Q: The target is an MmcQ/YjbR family DNA-binding protein from Oenococcus oeni, with this sequence: MDFEFKKEIIDFGKSLPNAKIYWRNDWQLLYFDLAGHFFALMTQKYLTFKNLPSTNLELREIYPFIIPGFHVNKKHWNSIVLDKAQGKISLIELQGLLKGSYKCVYNQLPKKTKLQFLSSSKKEPK

The starting binder is an antibody Fv: VH: EVQLVQSGAEVKKPGESLKISCKGSGYNPTDSVIGWVRQMPGKGLEWMGDINIEYNLIYYSEKFKVQVTISADKSISTAYLQWSSLKASDTAMYYCARQGDEDVDYLDYWGQGTLVTVSS VL: DIVMTQTPLSLSVTPGQPASISCRSSQSLDDDGLNSLLHWYLQKPGQSPQLLIYEDSNRFEGVPDRFSGSGSGTDFTLKISRVEAEDVGVYYCMQKIFARTTFGQGTKVEIK

The predicted pose of the binder on its target:
């Protein structure tokens, strides 16, 4: 993945409601935060995201550059090996996977947290 | 049967380089992560870092990040641990271990160990 | 950085008697946005470590049912219902939150 492609992924993540993206020195990666829970993890080499367990298995069978999540729960998380994915997955597809991950994490938040987001931002993820 | 076979014991002097190996067999290497664990004489276990051999994804413990290099050759299912300049304090037993290939990252199978002795 | 503290550091047991080893983490293993679980290893004299218990309480393949694990949060326990001569060695707890793995200092178990 080139520099601009990775920047577009980061910018899309920042555009999601109540999302915060920051460097975690202890984990040595970019942490895509929603209410204290990550919905993506990104380094120069990989991007990690959440999906349904059955969908994670299907993605790994279809795409050789999608692997079980590196250092995360492998049932719920996959990782994309960015150098291997170059030219083989579109930015739109990646943004779709990232938005799907955001929705998975959002849906598991406590109802009180979801209500706080609605009252402050007046937005729900689509 | 899952096996991790490590290279033989090494006797070295301070300042010398060293590369030790861990060859895996009996499992699908595609998703395998091999970790390195140090055990100083009479001491406990210390995790050093790991590597996904297939995709060359590497993570280092902060303690060891600048002291060693972890690498692999996927064509022969082998992970490596390397020092550019050994110190006497590097004298230890070094184990490789496979992280489980299912839902949880635990160390299920271990190599036999490589004893590294660094002395004048 | 998570510190894993084992107690006792040494244990001398009469054959056939129970043994209990405690492992305490400096922070909750349930509380990081990742499911983090505790594992137990045995290193017999002159051997590589071997997995005994994974994910707090699950016995690894071939491990006798006299071994059991329990606990949550910061406090975990390994129990041996009847210690046998082959159980001699050093027992380690291990945690992994993301890539950050930490072992306890070990508990040496000996037969009286």
């Amino acid at each position: 993945m080139d520099f601009e492609f990775k920047k577009e992924i980061i910018d899309f993540g920042k555009s999601l409601p109540n999302a915060k993206i920051y460097w975690r020195n202890d984990w040595q990666l970019l942490y895509f935060d929603l209410a204290g829970h990550f919905f993506a993890l990104m380094t120069q080499k990989y991007l990690t995201f959440k999906n349904l367990p059955s969908t994670n298995l299907e993605l790994r069978e279809i795409y050789p550059f999608i692997i079980p999540g590196f250092h995360v729960n492998k049932k719920h998380w996959n990782s994309i090996v960015l150098d291997k994915a170059q030219g083989k997955i579109s930015l739109i597809e990646l943004q779709g996977l990232l938005k799907g991950s955001y929705k998975c994490v959002y849906n598991q938040l406590p109802k009180k947290t979801k209500l706080q987001f609605l009252s402050s931002s007046k937005k729900e993820p689509k | 049967e899952v096996q991790l076979v490590q290279s033989g014991a090494e006797v070295k002097k301070p300042g010398e380089s060293l590369k030790i190996s861990c060859k895996g067999s009996g499992y699908n290497p595609t998703d395998s992560v091999i970790g390195w664990v140090r055990q100083m004489p009479g001491k406990g276990l210390e995790w050093m870092g790991d590597i996904n051999i297939e995709y060359n994804l590497i993570y280092y413990s902060e303690k060891f990040k600048v002291q060693v290099t972890i690498s692999a050759d996927k064509s022969i299912s082998t992970a490596y641990l390397q020092w550019s300049s050994l110190k006497a304090s590097d004298t230890a037993m070094y184990y490789c271990a496979r992280q489980g290939d299912e839902d949880v990252d635990y160390l299920d199978y271990w190599g036999q160990g490589t004893l590294v002795t660094v002395s004048s | 950085d998570i510190v894993m503290t084992q107690t006792p550091l040494s244990l001398s047991v009469t054959p056939g008697q129970p043994a209990s080893i405690s492992c305490r983490s400096s922070q909750s293993l349930d509380d990081d946005g990742l499911n983090s679980l505790l594992h137990w290893y045995l290193q017999k004299p002159g051997q590589s470590p071997q997995l005994l218990i994974y994910e707090d309480s699950n016995r690894f393949e071939g491990v006798p049912d006299r071994f059991s694990g329990s606990g949550s949060g910061t406090d975990f326990t390994l129990k041996i219902s009847r210690v046998e001569a082959e159980d001699v060695g050093v027992y380690y707890c291990m945690q992994k939150i993301f890539a950050r793995t930490t072992f306890g200092q070990g508990t040496k178990v000996e037969i009286k």

Where is the site?

A: It spans strands and loops, mixing the target's aromatic W27, F70 and H71 with charged residues such as D26 and K74. Binder residues carry a VH or VL label and are numbered sequentially along each chain. The structures and effects described here are plausible predictions from a model, and none has been measured.

Q: What does VL R100L, in CDR-L3, do in the first round?

A: Computed binding goes up sharply, and the mutation enters the working design. The arginine forms a salt bridge with target D26, whereas the leucine rests against neighboring W27. A nonpolar contact with that ring seems to be worth more here than the charge pair.

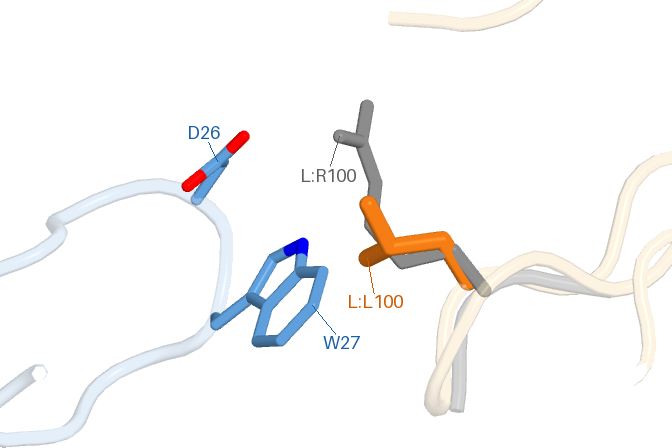
VL R100L with target D26 and W27, showing the old side chain in gray, the new one in orange and target residues in blue. These views use one predicted model apiece and draw its polar contacts as dashes; the description keeps to bonds found in a majority of the models.

Q: What about VL N35G, in CDR-L1?

A: It is predicted to be neutral, so the working design stays as it is. The asparagine only grazes target V72 and N73, and glycine makes no lasting contact, so there is probably little to lose.

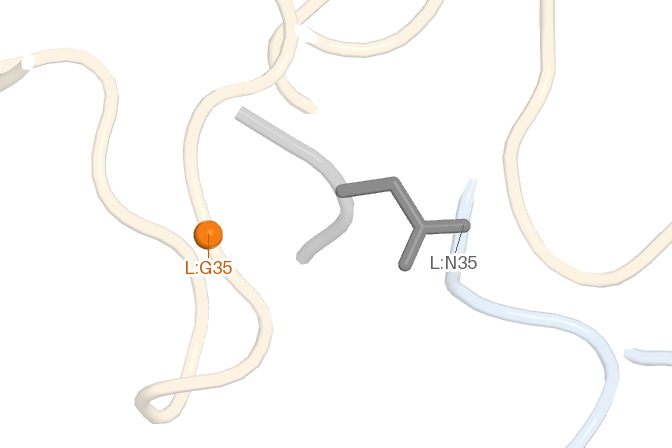
VL N35G, with the old binder laid onto the new pose and no target residue close enough to draw.

Q: How does VL K96Y, in CDR-L3, fare?

A: It is predicted to weaken binding greatly and is dropped. The lysine brushes target H71, and the tyrosine makes only faint contact with H71, V72 and N73. The pose shifts, with VH Y59 losing its hydrogen bond to the target D26 backbone and VL L34 leaving target W27 and F38. Despite gains around target F70 and K45, the bulky ring may disturb how the Fv sits.

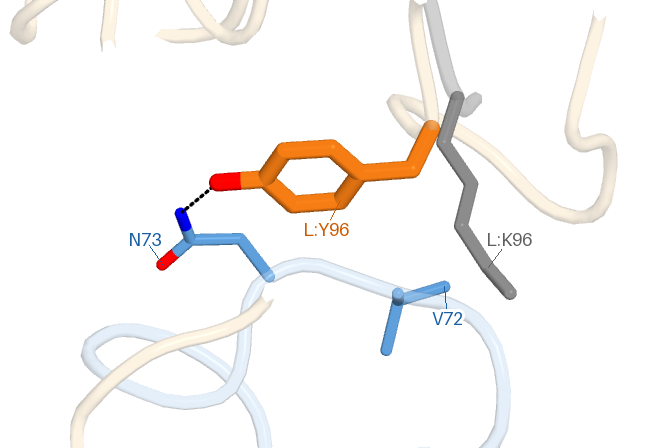
VL K96Y with target V72 and N73, the old binder laid onto the new pose.

Q: And VL A99K, in the same loop?

A: Computed binding falls steeply, so alanine stays. Its methyl group lies against target H71. With lysine the model finds no reliable pose, so the new contacts are unknown; a long, charged side chain may simply not fit.

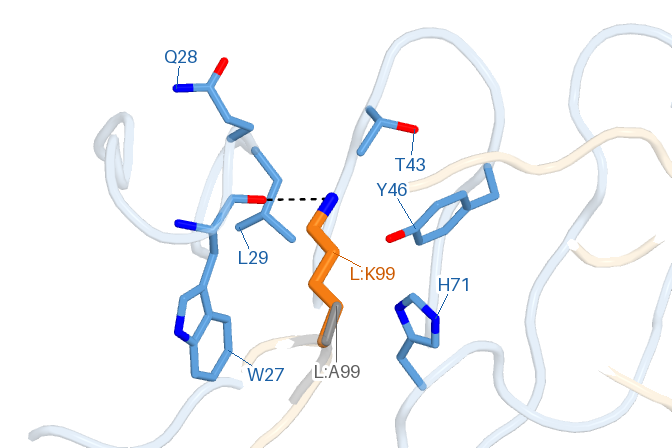
VL A99K with target W27, Q28, L29, T43, Y46 and H71.

Q: What happens with VL K96S?

A: This is predicted to be strongly deleterious, and lysine is retained. Serine gives up the light touch on target H71, while VH D103 gains a salt bridge to target K75. These contacts don't explain so large a loss.

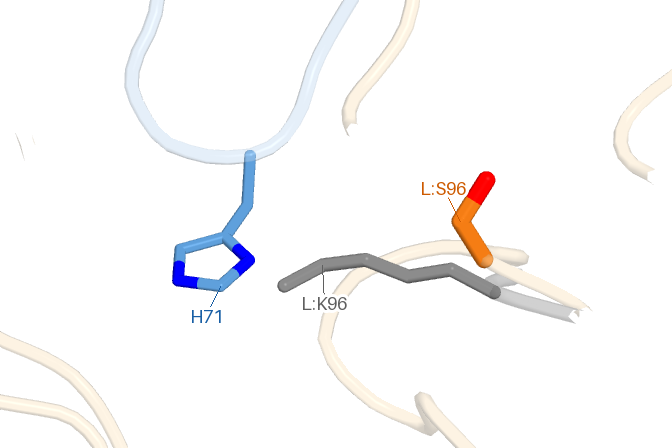
VL K96S with target H71.

Q: Turning to CDR-H2, what does VH I58W do?

A: Computed binding is about level, and the mutation is not kept. Isoleucine skims target F70, while tryptophan leans on target K45, to which VH N56 gains a backbone hydrogen bond. The added contact brings no clear advantage.

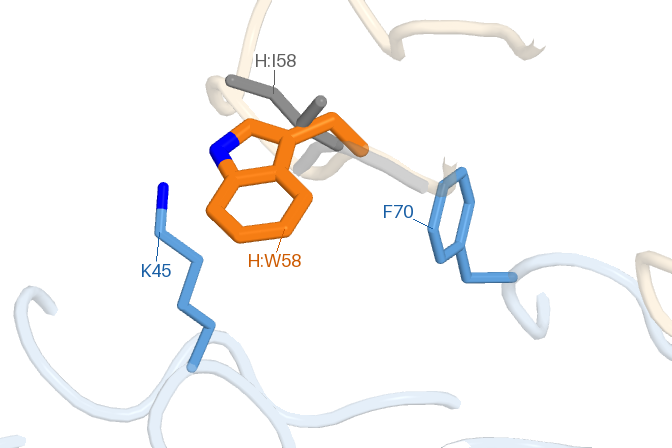
VH I58W with target K45 and F70.

Q: And VH Y55E, also in CDR-H2?

A: It is predicted to impair binding, so tyrosine remains. Both side chains lie against target I67 and V81, and glutamate adds a salt bridge to target K84. That pairing probably cannot repay the cost of replacing an aromatic ring with a charge beside a nonpolar patch.

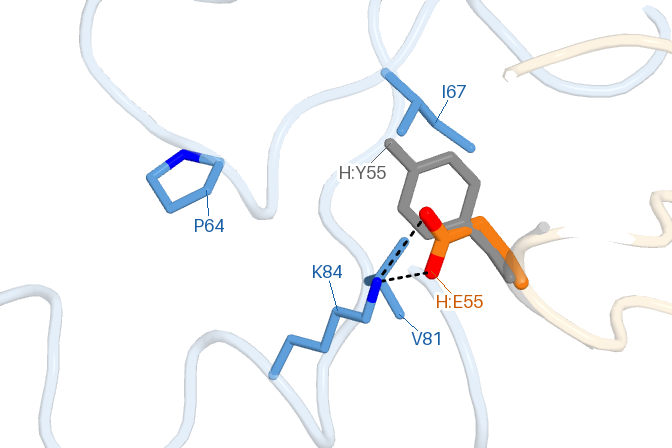
VH Y55E with target P64, I67, V81 and K84.

Q: What about VH N56R, next door?

A: The prediction is neutral, and asparagine stays. Either residue only just reaches target K45. Elsewhere VH V33 meets target F70 and VL N35 hydrogen bonds to target N73, with no evident net benefit.

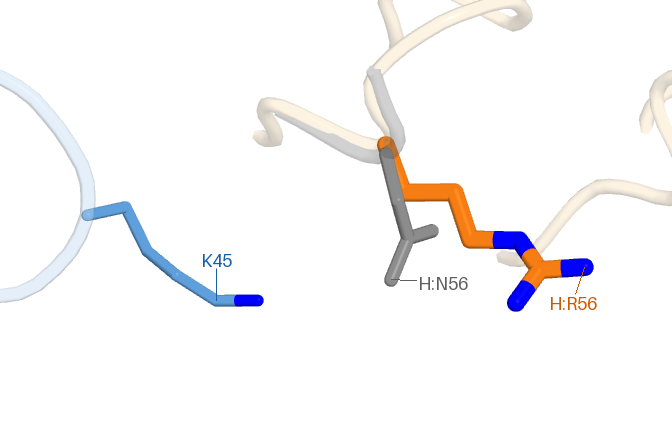
VH N56R with target K45.

Q: What comes of the round with VH E102A, in CDR-H3?

A: It is predicted to strengthen binding and joins VL R100L in the working design. Neither glutamate nor alanine does more than graze target K74, but adjacent VH D103 gains a backbone-to-backbone hydrogen bond with that lysine. VH V33 also engages target F70 and VH N56 bonds to target K45, while VL L34 leaves target W27 and F38. The benefit looks indirect, perhaps because a small, uncharged residue lets the loop settle.

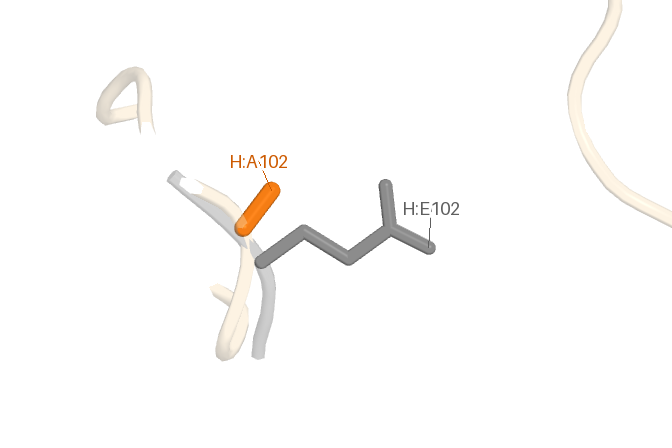
VH E102A, with no target residue close enough to draw.

Q: And VH V104I, further along that loop?

A: Computed binding goes down, so valine is kept. A slight contact with target N73 gives way to an equally slight one with K74. CDR-L1 picks up contacts, but VH D103 loses its backbone bond to target K74 and VL L100 parts from target W27. Those two contacts arrived with the accepted mutations, which may explain the cost.

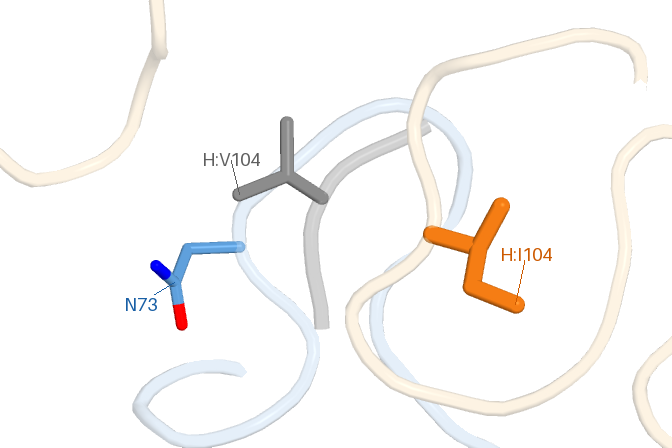
VH V104I with target N73.

Q: What does VH Y55I do?

A: It is predicted to impair binding severely and is discarded. In the current working design, the tyrosine covers target I67 and V81 and hydrogen bonds to the target P64 backbone. Isoleucine keeps only I67, and both VH V33 and VH N52 come away from target F70. Being hydrophobic is apparently not enough without the ring's reach.

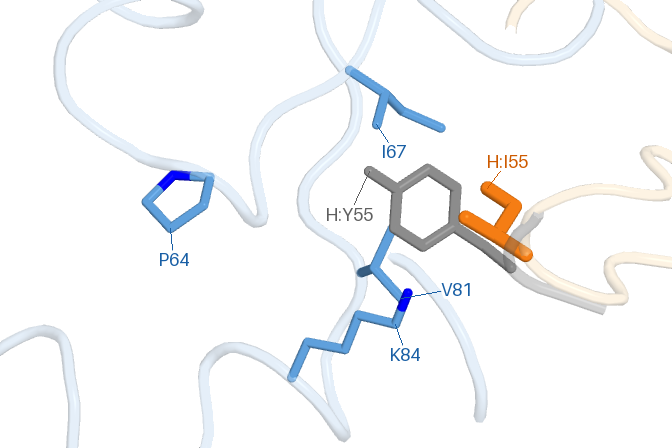
VH Y55I with target P64, I67, V81 and K84.

Q: How about VH V33L, in CDR-H1?

A: The mutation is predicted to be deleterious and is left out. Leucine meets target F70 as valine does, but VH N52 loses that ring, VH L57 loses target Y46, and VH Y60 loses its backbone bond to target Q28. The longer side chain may crowd its neighbors off the surface.

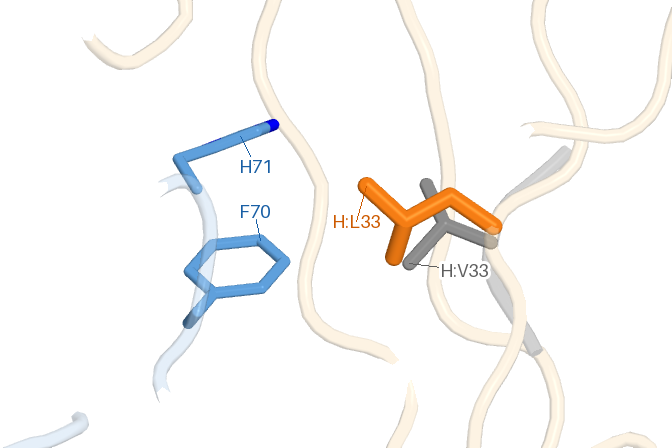
VH V33L with target F70 and H71.

Q: Back in CDR-L3, what about VL A99I?

A: Computed binding drops, and alanine again stays. Isoleucine keeps target H71 and adds W27 and L29, but VH Y55 and VH Y59 lose their hydrogen bonds to the target backbone. Together with the lysine result, this suggests there is room only for a small residue.

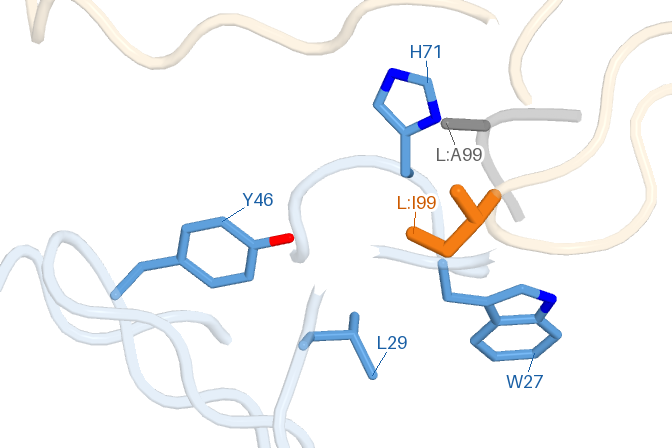
VL A99I with target W27, L29, Y46 and H71.

Q: What is the effect of VH L57F, in CDR-H2?

A: It is predicted to weaken binding and is not adopted. Phenylalanine keeps leucine's contacts with target K45, Y46 and F70 and also reaches V81. CDR-L1 gains contacts too, but VH D50 and VH Y59 no longer press against target H71, and VH Y55 loses its bond to target P64. The extra bulk seems to unsettle the surrounding fit.

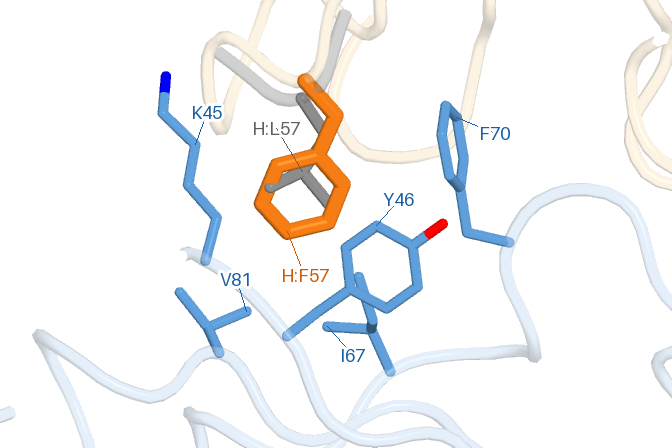
VH L57F with target K45, Y46, I67, F70 and V81.

Q: And VH Y55W?

A: Computed binding hardly changes, so tyrosine stays. Tryptophan lacks the hydrogen bond to target P64 but still covers I67 and V81 and extends to K84. Set beside glutamate and isoleucine, it suggests that a broad aromatic face matters more than that bond.

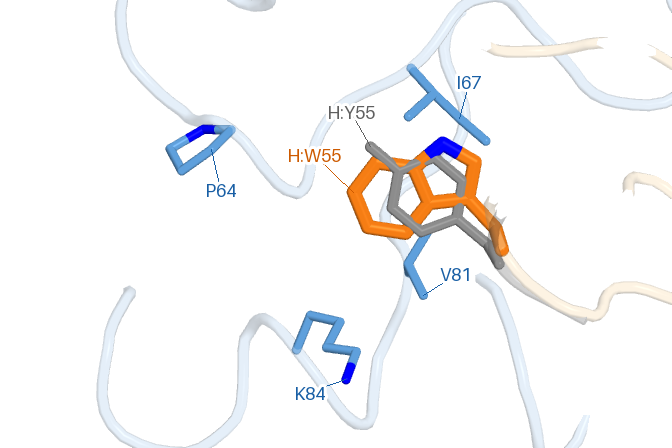
VH Y55W with target P64, I67, V81 and K84.

Q: Which design comes out best overall?

A: The one carrying VL R100L and VH E102A. It is predicted to bind far better than the start, with a confidently modelled interface. Its sequence is: VH: EVQLVQSGAEVKKPGESLKISCKGSGYNPTDSVIGWVRQMPGKGLEWMGDINIEYNLIYYSEKFKVQVTISADKSISTAYLQWSSLKASDTAMYYCARQGDADVDYLDYWGQGTLVTVSS VL: DIVMTQTPLSLSVTPGQPASISCRSSQSLDDDGLNSLLHWYLQKPGQSPQLLIYEDSNRFEGVPDRFSGSGSGTDFTLKISRVEAEDVGVYYCMQKIFALTTFGQGTKVEIK

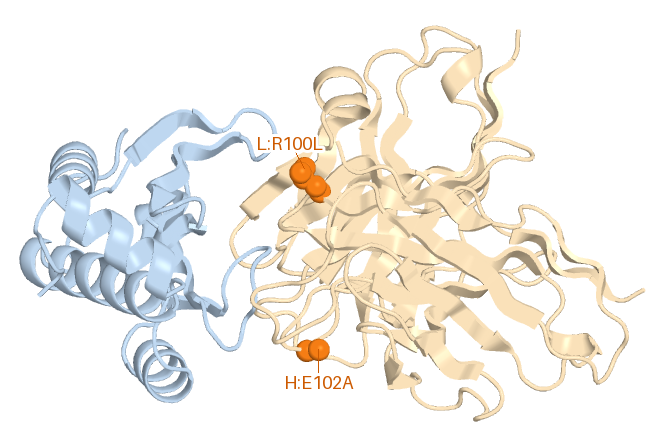
The final complex, with the target in pale blue, the binder in pale orange and the side chains changed by VL R100L and VH E102A as orange spheres.

Q: So what does this target want from a binder?

A: The predictions favor a nonpolar CDR-L3 surface, with leucine at VL 100 against target W27 and a small residue at VL 99 against target H71. Beside them, VL F98 spans target W27, L29, L41, H71 and V72, though no mutation tests it. They also favor an aromatic at VH 55 over target I67 and V81, and modest aliphatic residues, VH V33 and VH L57, around target F70.

In CDR-H3, alanine is favored at VH 102 and valine at VH 104, while VH D103 and VH D105 hold target K74 by a backbone bond and a salt bridge. Those aspartates are also untested, as are VH D50 and VH Y59, which hydrogen bond to target H71 and D26 respectively.

The predictions argue against replacing VL K96, despite its faint contact, and against adding bulk at VL 99, VH 33, VH 57 or VH 104. On this surface, a larger side chain that gains a local contact often costs others nearby.